The starting design is an antibody Fv set against a helix and the neighboring loops of an iron ABC transporter substrate-binding protein from Calothrix, possibly a single domain of it. Every structure here is predicted, and every verdict on binding comes from those predictions rather than from measurement.

Target sequence: MGNINFVKENKEVIAANGGNLRLLAMQNGIDIYKVWGKMMNCGGYGQCGTCIVEVTEGIENLSPRTDAENKILKKKPDNYRLACQTLVHGAVSVITKP

Starting Fv, numbered sequentially along each chain: VH: EVQLVESGGGLVQPGGSLRLSCAASGFTSDYDMDSWVRQAPGKGLEWVASILLYDGDTDYADSVKGRFTISADTSKNTAYLQMNSLRAEDTAVYYCARVQKNVRGLSLWGQGTLVTVSS VL: DIQMTQSPSSLSASVGDRVTITCRASQDIYSRLAWYQQKPGKAPKLLIYSASTLHSGVPSRFSGSGSGTDFTLTISSLQPEDFATYYCQQHFGDDVTFGQGTKVEIK

Co-folded model of the target and the binder:
């Protein structure tokens, strides 16, 4: 169990071990999509690149990057994740829409 | 049937401002996003800005951030593009376009309005 | 930014010809690609979305294919009204970019 700190929104969300970051953000009113992503995202299947977050603290508490993430985030810094592919196992701080 | 009509284009000096309007006619319930796309003379298409009509969320191309503001008045079925600090490279035909639900593309377009930025 | 490169920049063709236009993305965009037709002095018209889905009212001679980085628009038998400029457009991630266009002219 750990807190997810959504830095831009100044909001902490309590996550059970293994909670999906995209679902937790959406369930708590955290807006992770820009305008095009709101209309055209893939529903969390890791095929659209619209749910990108930047991890500022606690990256060791996240599930490993998936193959989809490695493909989509190839040109992004190592601390970038797709929220739909990310499971939270402890405390973490993230920036939405980086 | 839904139609989009742009207005507000014209000649303006560098550093000036213009406000474009995009009026929709007909029943617009199936169209959730308004976008502005521009085309410089003899050039291709460039996305400028989008607004999500149900919550007012906006997004901008880097080339216009801080200078352009997209907005909408849903009671008038009209979207607006406020363009400030205009530059010569902003000269283009400006189209408004909308995304229909379940269509992953700009399915409805106006006929465009010309903005010329010149001394 | 995701770069979209169309080939060729222009082509000349006759009525009845099979025409193919390609669009290449600088990274994998899966199937997040649309095709537009634009005639001189007119607004673009949506032809195909999601790489291969034909938009309502578009003639069946138009088809799209591809996924990932390489995409193709095909006109199976060119008609007089098909002489126009064609643009691809991607909407992957928070980026929206168009290709530079392919002009299809009368031979």
């Amino acid at each position: 169990m750990g807190n997810i700190n959504f830095v831009k929104e100044n909001k902490e969300v309590i996550a059970a071990n293994g909670g999906n970051l995209r679902l937790l953000a959406m369930q708590n009113g955290i807006d992770i999509y820009k305008v095009w992503g709101k209309m055209m995202n893939c529903g969390g299947y890791g095929q659209c690149g619209t749910c990108i977050v930047e991890v500022t603290e606690g990256i060791e508490n996240l599930s490993p990057r998936t193959d989809a993430e490695n493909k989509i985030l190839k040109k992004k810094p190592d601390n970038y994740r797709l929220a739909c592919q990310t499971l939270v196992h402890g405390a973490v701080s993230v920036i939405t829409k980086p | 049937e839904v139609q989009l009509v742009e207005s507000g284009g014209g000649l303006v000096q560098p550093g000036g401002s213009l406000r474009l309007s995009c009026a929709a006619s007909g029943f617009t319930s199936d169209y959730d996003m308004d976008s502005w796309v521009r085309q410089a003379p003899g050039k291709g298409l460039e996305w400028v800005a989008s607004i999500l009509l149900y919550d007012g969320d906006t997004d901008y191309a880097d080339s216009v951030k801080g200078r352009f503001t997209i907005s909408a008045d849903t009671s008038k079925n009209t979207a607006y593009l406020q363009m400030n600090s205009l530059r010569a490279e902003d000269t283009a035909v400006y189209y408004c376009a909308r995304v229909q639900k379940n269509v992953r593309g700009l399915s409805l377009w106006g006929q465009g309005t010309l903005v010329t930025v010149s001394s | 930014d995701i770069q979209m490169t169309q080939s060729p920049s222009s082509l000349s063709a006759s009525v009845g010809d099979r025409v193919t236009i390609t669009c290449r993305a600088s990274q994998d965009i899966y199937s997040r690609l649309a095709w537009y037709q634009q005639k001189p002095g007119k607004a673009p018209k949506l032809l195909i979305y999601s790489a291969s889905t034909l938009h309502s009212g578009v003639p069946s001679r138009f088809s799209g294919s591809g996924s990932g980085t390489d995409f193709t628009l095909t006109i199976s038998s060119l008609q007089p009204e098909d002489f126009a400029t064609y643009y691809c457009q991607q909407h992957f991630g928070d980026d929206v970019t168009f290709g530079q266009g392919t002009k299809v002219e009368i031979k």

Both chains close around target Trp36 and Met40 on that helix. The heavy chain also covers target Val35, Lys38 and Met39, while the light chain reaches the target's Gln47–Gly49 loop, Lys71 and Ile72. Each design is compared with the baseline, the best design up to that point.

The first design carries heavy-chain p.Asp59Tyr / light-chain p.Tyr30Val. The aspartate lies against target Lys34 and Val35, and the tyrosine against target Gln47 and Ile72. The calculation disfavors the pair and yields no reliable pose. Valine may be too short to span the tyrosine's site, although either mutation could be responsible.

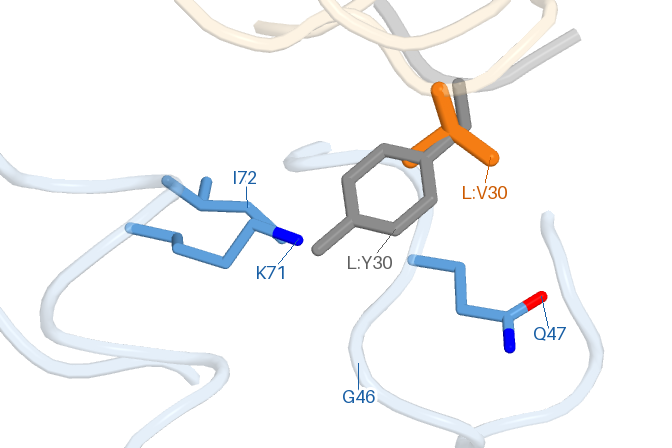
Light-chain p.Tyr30Val is shown near target Gln47, Lys71 and Ile72, with the old side chain gray, the new one orange and the target blue. Here and below, any dashes link polar atoms that lie close in one sampled model; some don't hold up in repeat predictions, and the text doesn't count them.

Heavy-chain p.Ser35Tyr / light-chain p.Gly93Ile/p.Asp94Lys alters a serine grazing target Trp36, a glycine whose backbone hydrogen-bonds to target Cys48, and an aspartate paired with target Lys34. This is predicted to be damaging, and the placement becomes uncertain. Lysine facing lysine would turn attraction into repulsion, and the two bulkier residues may add crowding.

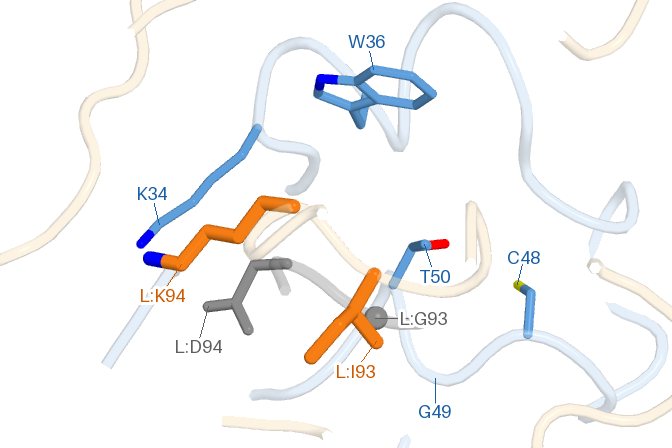
Light-chain p.Gly93Ile/p.Asp94Lys is overlaid on the baseline pose beside target Lys34, Trp36 and Cys48.

In heavy-chain p.Ser50Arg/p.Ile51Leu / light-chain p.Asp28Glu, the serine gives up a hydrogen bond to target Trp36. The isoleucine only brushes target Val35, and the aspartate forms a salt bridge with target Lys71. The result is computed to be unfavorable, with no dependable pose. Arginine, long and charged, is the least conservative replacement and may not fit beside the tryptophan.

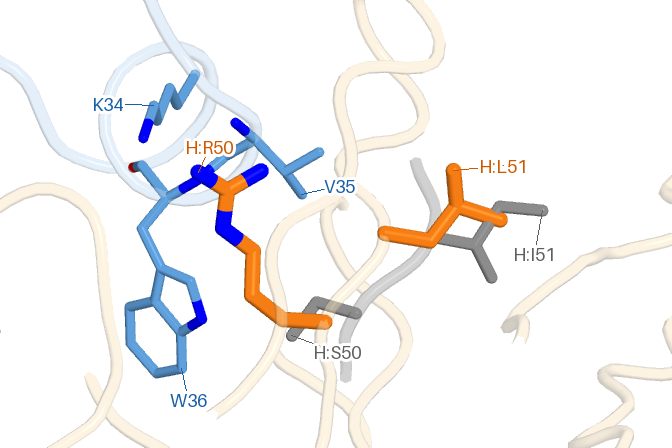
Heavy-chain p.Ser50Arg/p.Ile51Leu is overlaid on the baseline pose near target Lys34, Val35 and Trp36.

Heavy-chain p.Tyr54Ser / light-chain p.His91Ser/p.Asp95Gly replaces a tyrosine skimming target Lys38, a histidine resting on target Trp36 and Met40, and an aspartate without a stable partner. These mutations are predicted to be tolerated, with no gain, and the baseline stays. Of the new residues, only light-chain Ser91 reaches the target, grazing Met40. Light-chain Gly93 loses its hydrogen bond, but heavy-chain Asp57 gains a salt bridge to target Lys97, perhaps compensating.

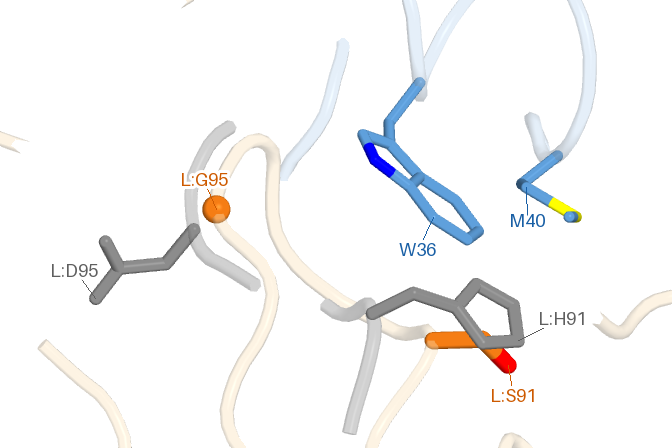
Light-chain p.His91Ser/p.Asp95Gly is shown with target Trp36 and Met40.

Heavy-chain p.Leu106Ser / light-chain p.Gly93Pro changes a leucine against target Trp36 and the glycine bonded to target Cys48. The design is disfavored by the calculation, which cannot place it with confidence. Serine offers the indole ring little nonpolar surface, while proline restricts the loop and has no backbone NH.

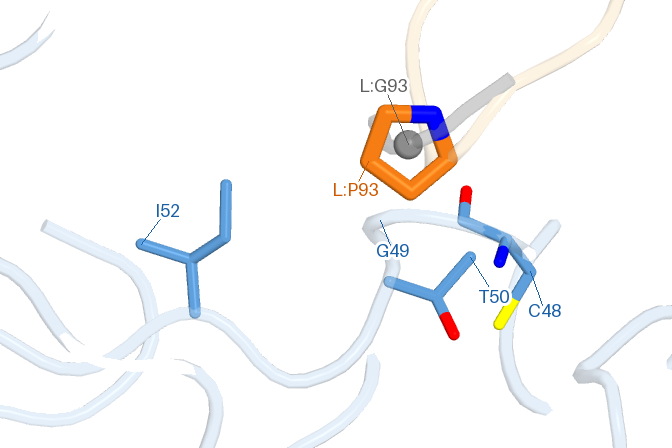
Light-chain p.Gly93Pro is overlaid on the baseline pose beside target Cys48, Gly49 and Thr50.

Heavy-chain p.Tyr54Thr / light-chain p.Phe92Thr revisits the tyrosine near target Lys38 and removes a ring covering target Cys48, Gly49 and Ile72. The computed outcome is essentially neutral, so neither mutation is kept. Heavy-chain Thr54 makes no lasting contact, light-chain Thr92 retains only target Cys48, and light-chain Asp28 packs less against target Lys71. The contacts do not explain why these losses cost so little.

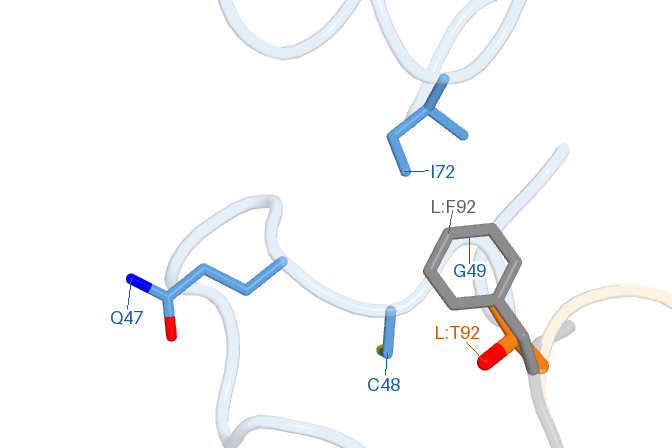
Light-chain p.Phe92Thr is shown against target Gln47, Cys48, Gly49 and Ile72.

Heavy-chain p.Asp32Leu / light-chain p.His91Gly/p.Gly93Arg affects contacts with target Met39, with Trp36 and Met40, and with Cys48, respectively. The prediction is unfavorable, and no convincing pose emerges. Since serine was tolerated at light-chain position 91, the large arginine is a likelier culprit than loss of the histidine, though neither is isolated.

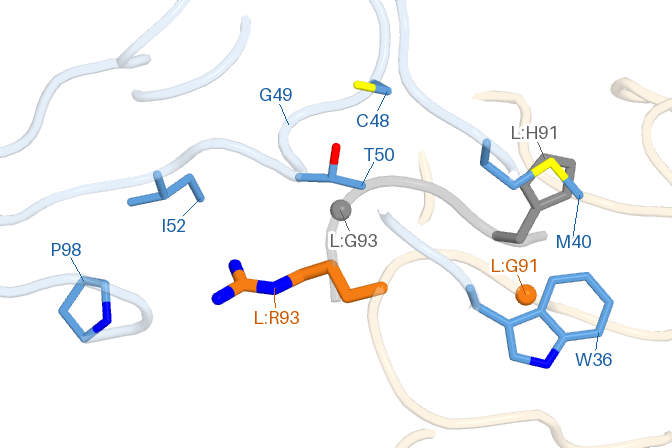
Light-chain p.His91Gly/p.Gly93Arg is shown near target Trp36, Met40, Cys48 and Thr50.

Heavy-chain p.Leu52Val / light-chain p.Val96Pro modifies a leucine touching target Val35, Lys38 and Met39 and a valine touching target Trp36. The calculation favors this design, which becomes the baseline. The new valine keeps target Val35 and Met39, and the proline stays on Trp36. Heavy-chain Asp57 gains target Lys97 and heavy-chain Arg104 bonds to the target Met39 backbone, although light-chain Arg32 and His91 lose contacts and heavy-chain Asp55 nears the like-charged target Asp31. A more compact side chain and a stiffer loop may together seat the Fv better.

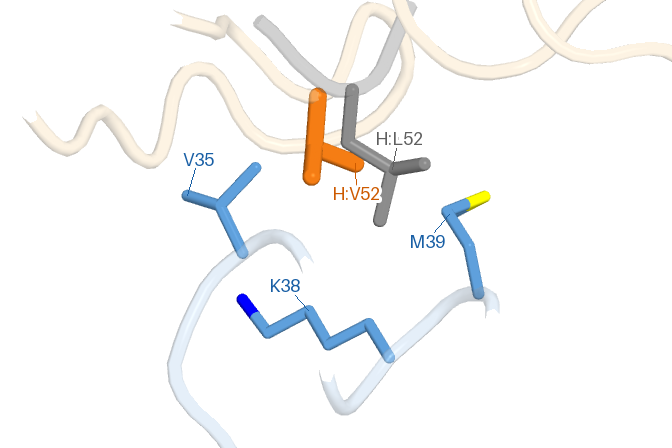
Heavy-chain p.Leu52Val is shown beside target Val35, Lys38 and Met39.

Heavy-chain p.Asp55His/p.Leu106Val replaces an aspartate that bridges to target Lys38, close to target Asp31, and the leucine on target Trp36. The combination is predicted to be damaging. Valine still touches the tryptophan, but histidine finds no steady partner. Heavy-chain Asp57 also loses target Val35 and Lys97, and heavy-chain Val52 loses target Met39, suggesting that this loop loosens without its salt bridge.

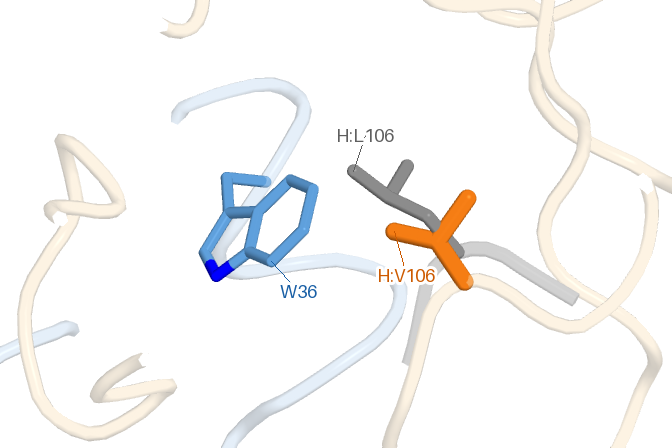
Heavy-chain p.Leu106Val is shown next to target Trp36.

Heavy-chain p.Val103Ile/p.Gly105Ser / light-chain p.Tyr30Thr alters two residues at the edge of target Met40 and the tyrosine spanning target Gln47 and Ile72. It is computed to be unfavorable. Isoleucine makes no steady contact, serine still grazes Met40, and threonine holds Gln47 but not Ile72. Polar contacts shift too, including loss of the bridge to target Lys97. The shorter reach of threonine plausibly contributes.

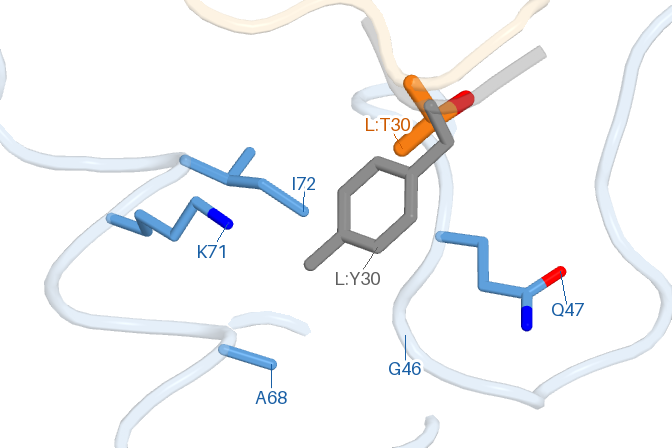
Light-chain p.Tyr30Thr is shown near target Gln47, Lys71 and Ile72.

Light-chain p.Tyr30Glu/p.Phe92Tyr changes both rings on target Gln47 and Ile72. The phenylalanine also covers target Cys48 and Gly49, sharing a backbone hydrogen bond with the latter. The calculation strongly disfavors the design and gives no trustworthy pose. A carboxylate and an added hydroxyl may be costly to bury against isoleucine.

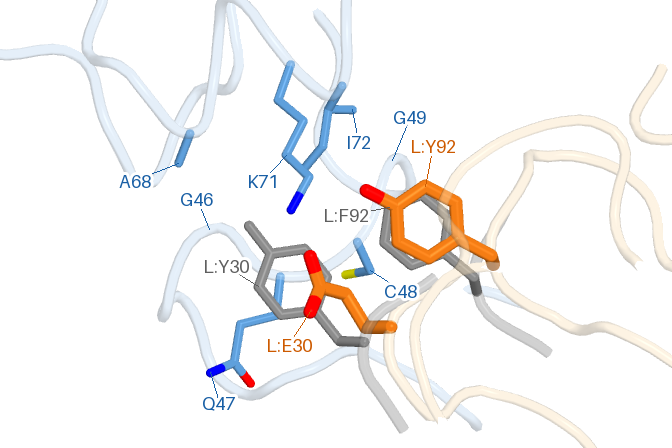
Light-chain p.Tyr30Glu/p.Phe92Tyr is shown with target Gln47, Cys48, Gly49 and Ile72.

Heavy-chain p.Asp57Val/p.Leu106Arg involves the leucine on target Trp36 and an aspartate that touches target Val35 and bridges Lys38 and Lys97. This is predicted to be severely damaging, leaving the pose unresolved. Valine cannot form either salt bridge, and arginine would bring charge into a nonpolar site.

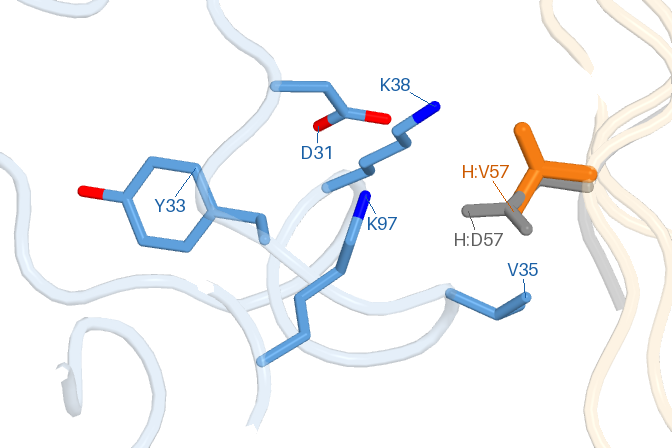
Heavy-chain p.Asp57Val is shown among target Asp31, Val35, Lys38 and Lys97.

In light-chain p.Arg32Asn/p.His91Leu, the arginine lies on target Cys42 and bonds to the target Gln47 backbone, while the histidine now touches only target Met40. The pair is predicted to be advantageous and is carried forward. Asparagine preserves the hydrogen bond, and leucine contacts both Trp36 and Met40, although heavy-chain Arg104 loses its bond to target Met39. Better nonpolar packing and one fewer positive charge near a lysine-rich surface could both help.

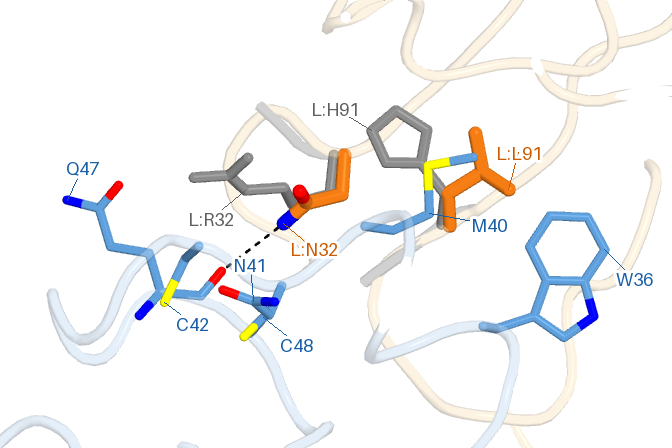
Light-chain p.Arg32Asn/p.His91Leu is shown with target Trp36, Met40, Cys42 and Gln47.

Heavy-chain p.Tyr54Ile/p.Val99Met replaces a tyrosine now resting on target Met39 and a valine on target Met39 and Met40. The outcome is computed to be strongly unfavorable. Methionine adds target Trp36 to its contacts and heavy-chain Ser50 hydrogen-bonds to that ring, but isoleucine is disengaged and light-chain Asn32 loses target Gln47. The longer methionine may displace its neighbors, though the contacts hardly explain so large a penalty.

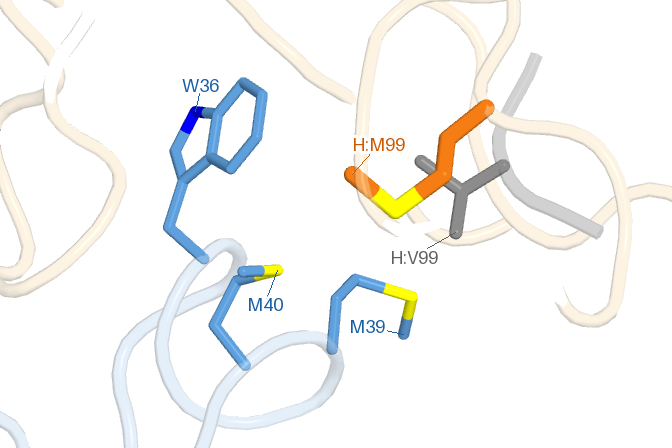
Heavy-chain p.Val99Met is shown against target Trp36, Met39 and Met40.

Heavy-chain p.Asp30Ile/p.Arg104Lys / light-chain p.Gly93Asn changes an aspartate with no stable contact, an arginine bonded to the backbone of target Met40 and Asn41, and a glycine now only skimming target Trp36, Gly49 and Thr50. The design is favored by the calculation and replaces the baseline. Lysine packs on Met40 and keeps the Asn41 bond, isoleucine remains uninvolved, and asparagine makes the same faint contacts as glycine. Light-chain Asp94 gains a hydrogen bond to the target Gly37 backbone, a possible benefit that cannot be assigned to one mutation.

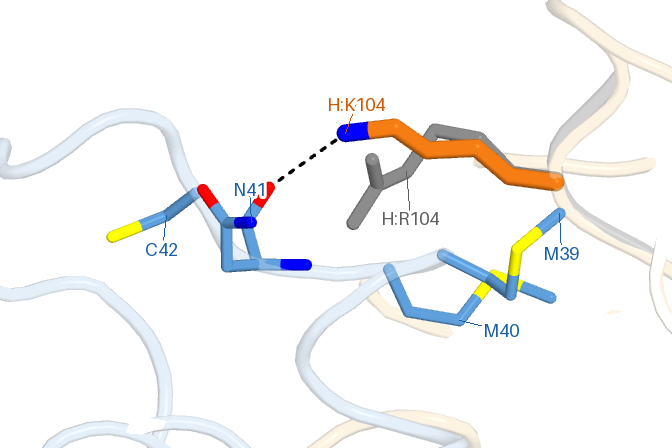
Heavy-chain p.Arg104Lys is shown beside target Met39, Met40 and Asn41.

Heavy-chain p.Asp59Asn / light-chain p.Phe92Asp alters the aspartate on target Val35 and the phenylalanine covering target Gln47–Gly49 and Ile72. The calculation finds this highly unfavorable and settles on no reliable pose. Because threonine was tolerated at light-chain position 92, buried charge seems a likelier cause than loss of the ring alone, though the heavy-chain mutation may contribute.

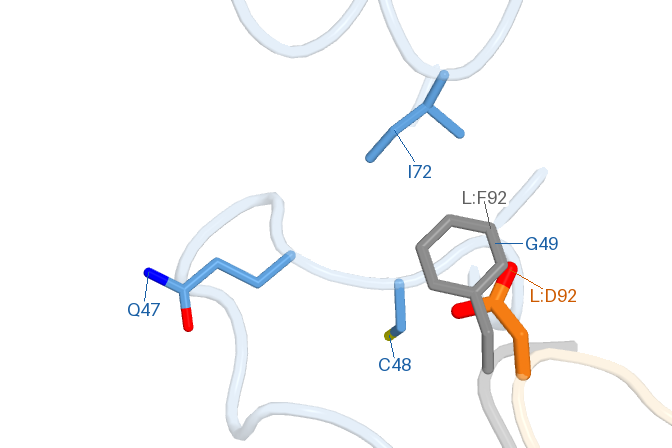
Light-chain p.Phe92Asp is shown near target Gln47, Cys48, Gly49 and Ile72.

The best design overall therefore combines heavy-chain p.Asp30Ile/p.Leu52Val/p.Arg104Lys with light-chain p.Arg32Asn/p.His91Leu/p.Gly93Asn/p.Val96Pro. It is strongly favored over the start, and its interface is predicted with confidence.

Final sequence: VH: EVQLVESGGGLVQPGGSLRLSCAASGFTSIYDMDSWVRQAPGKGLEWVASIVLYDGDTDYADSVKGRFTISADTSKNTAYLQMNSLRAEDTAVYYCARVQKNVKGLSLWGQGTLVTVSS VL: DIQMTQSPSSLSASVGDRVTITCRASQDIYSNLAWYQQKPGKAPKLLIYSASTLHSGVPSRFSGSGSGTDFTLTISSLQPEDFATYYCQQLFNDDPTFGQGTKVEIK

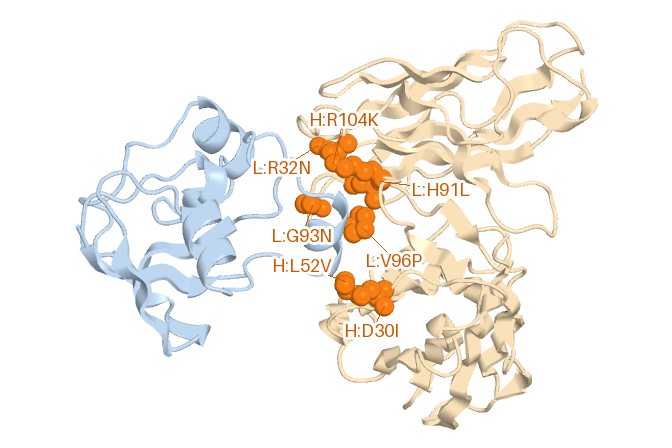
The final complex shows the target in pale blue, the binder in pale orange and side chains differing from the start as orange spheres.

The predictions favor a snug nonpolar cradle for target Val35, Trp36, Met39 and Met40, built chiefly from heavy-chain Met33, Trp47, Val52, Val99 and Leu106 and light-chain Leu91 and Pro96. Around it, they favor carboxylates facing lysines: heavy-chain Asp55 and Asp57 at target Lys38 and Lys97, and light-chain Asp28 and Asp94 near target Lys71 and Lys34. Light-chain Tyr30 and Phe92 cover target Gln47 and Ile72, while light-chain Asn32 and heavy-chain Lys104 supply hydrogen bonds to the target backbone.

Although no mutation was tested alone, the pattern argues against replacing heavy-chain Leu106 or Asp59 or light-chain Tyr30, and against isoleucine, proline or arginine at light-chain position 93. More broadly, the predictions favor preserving the acidic rim and keeping charge and excess bulk out of the nonpolar contacts.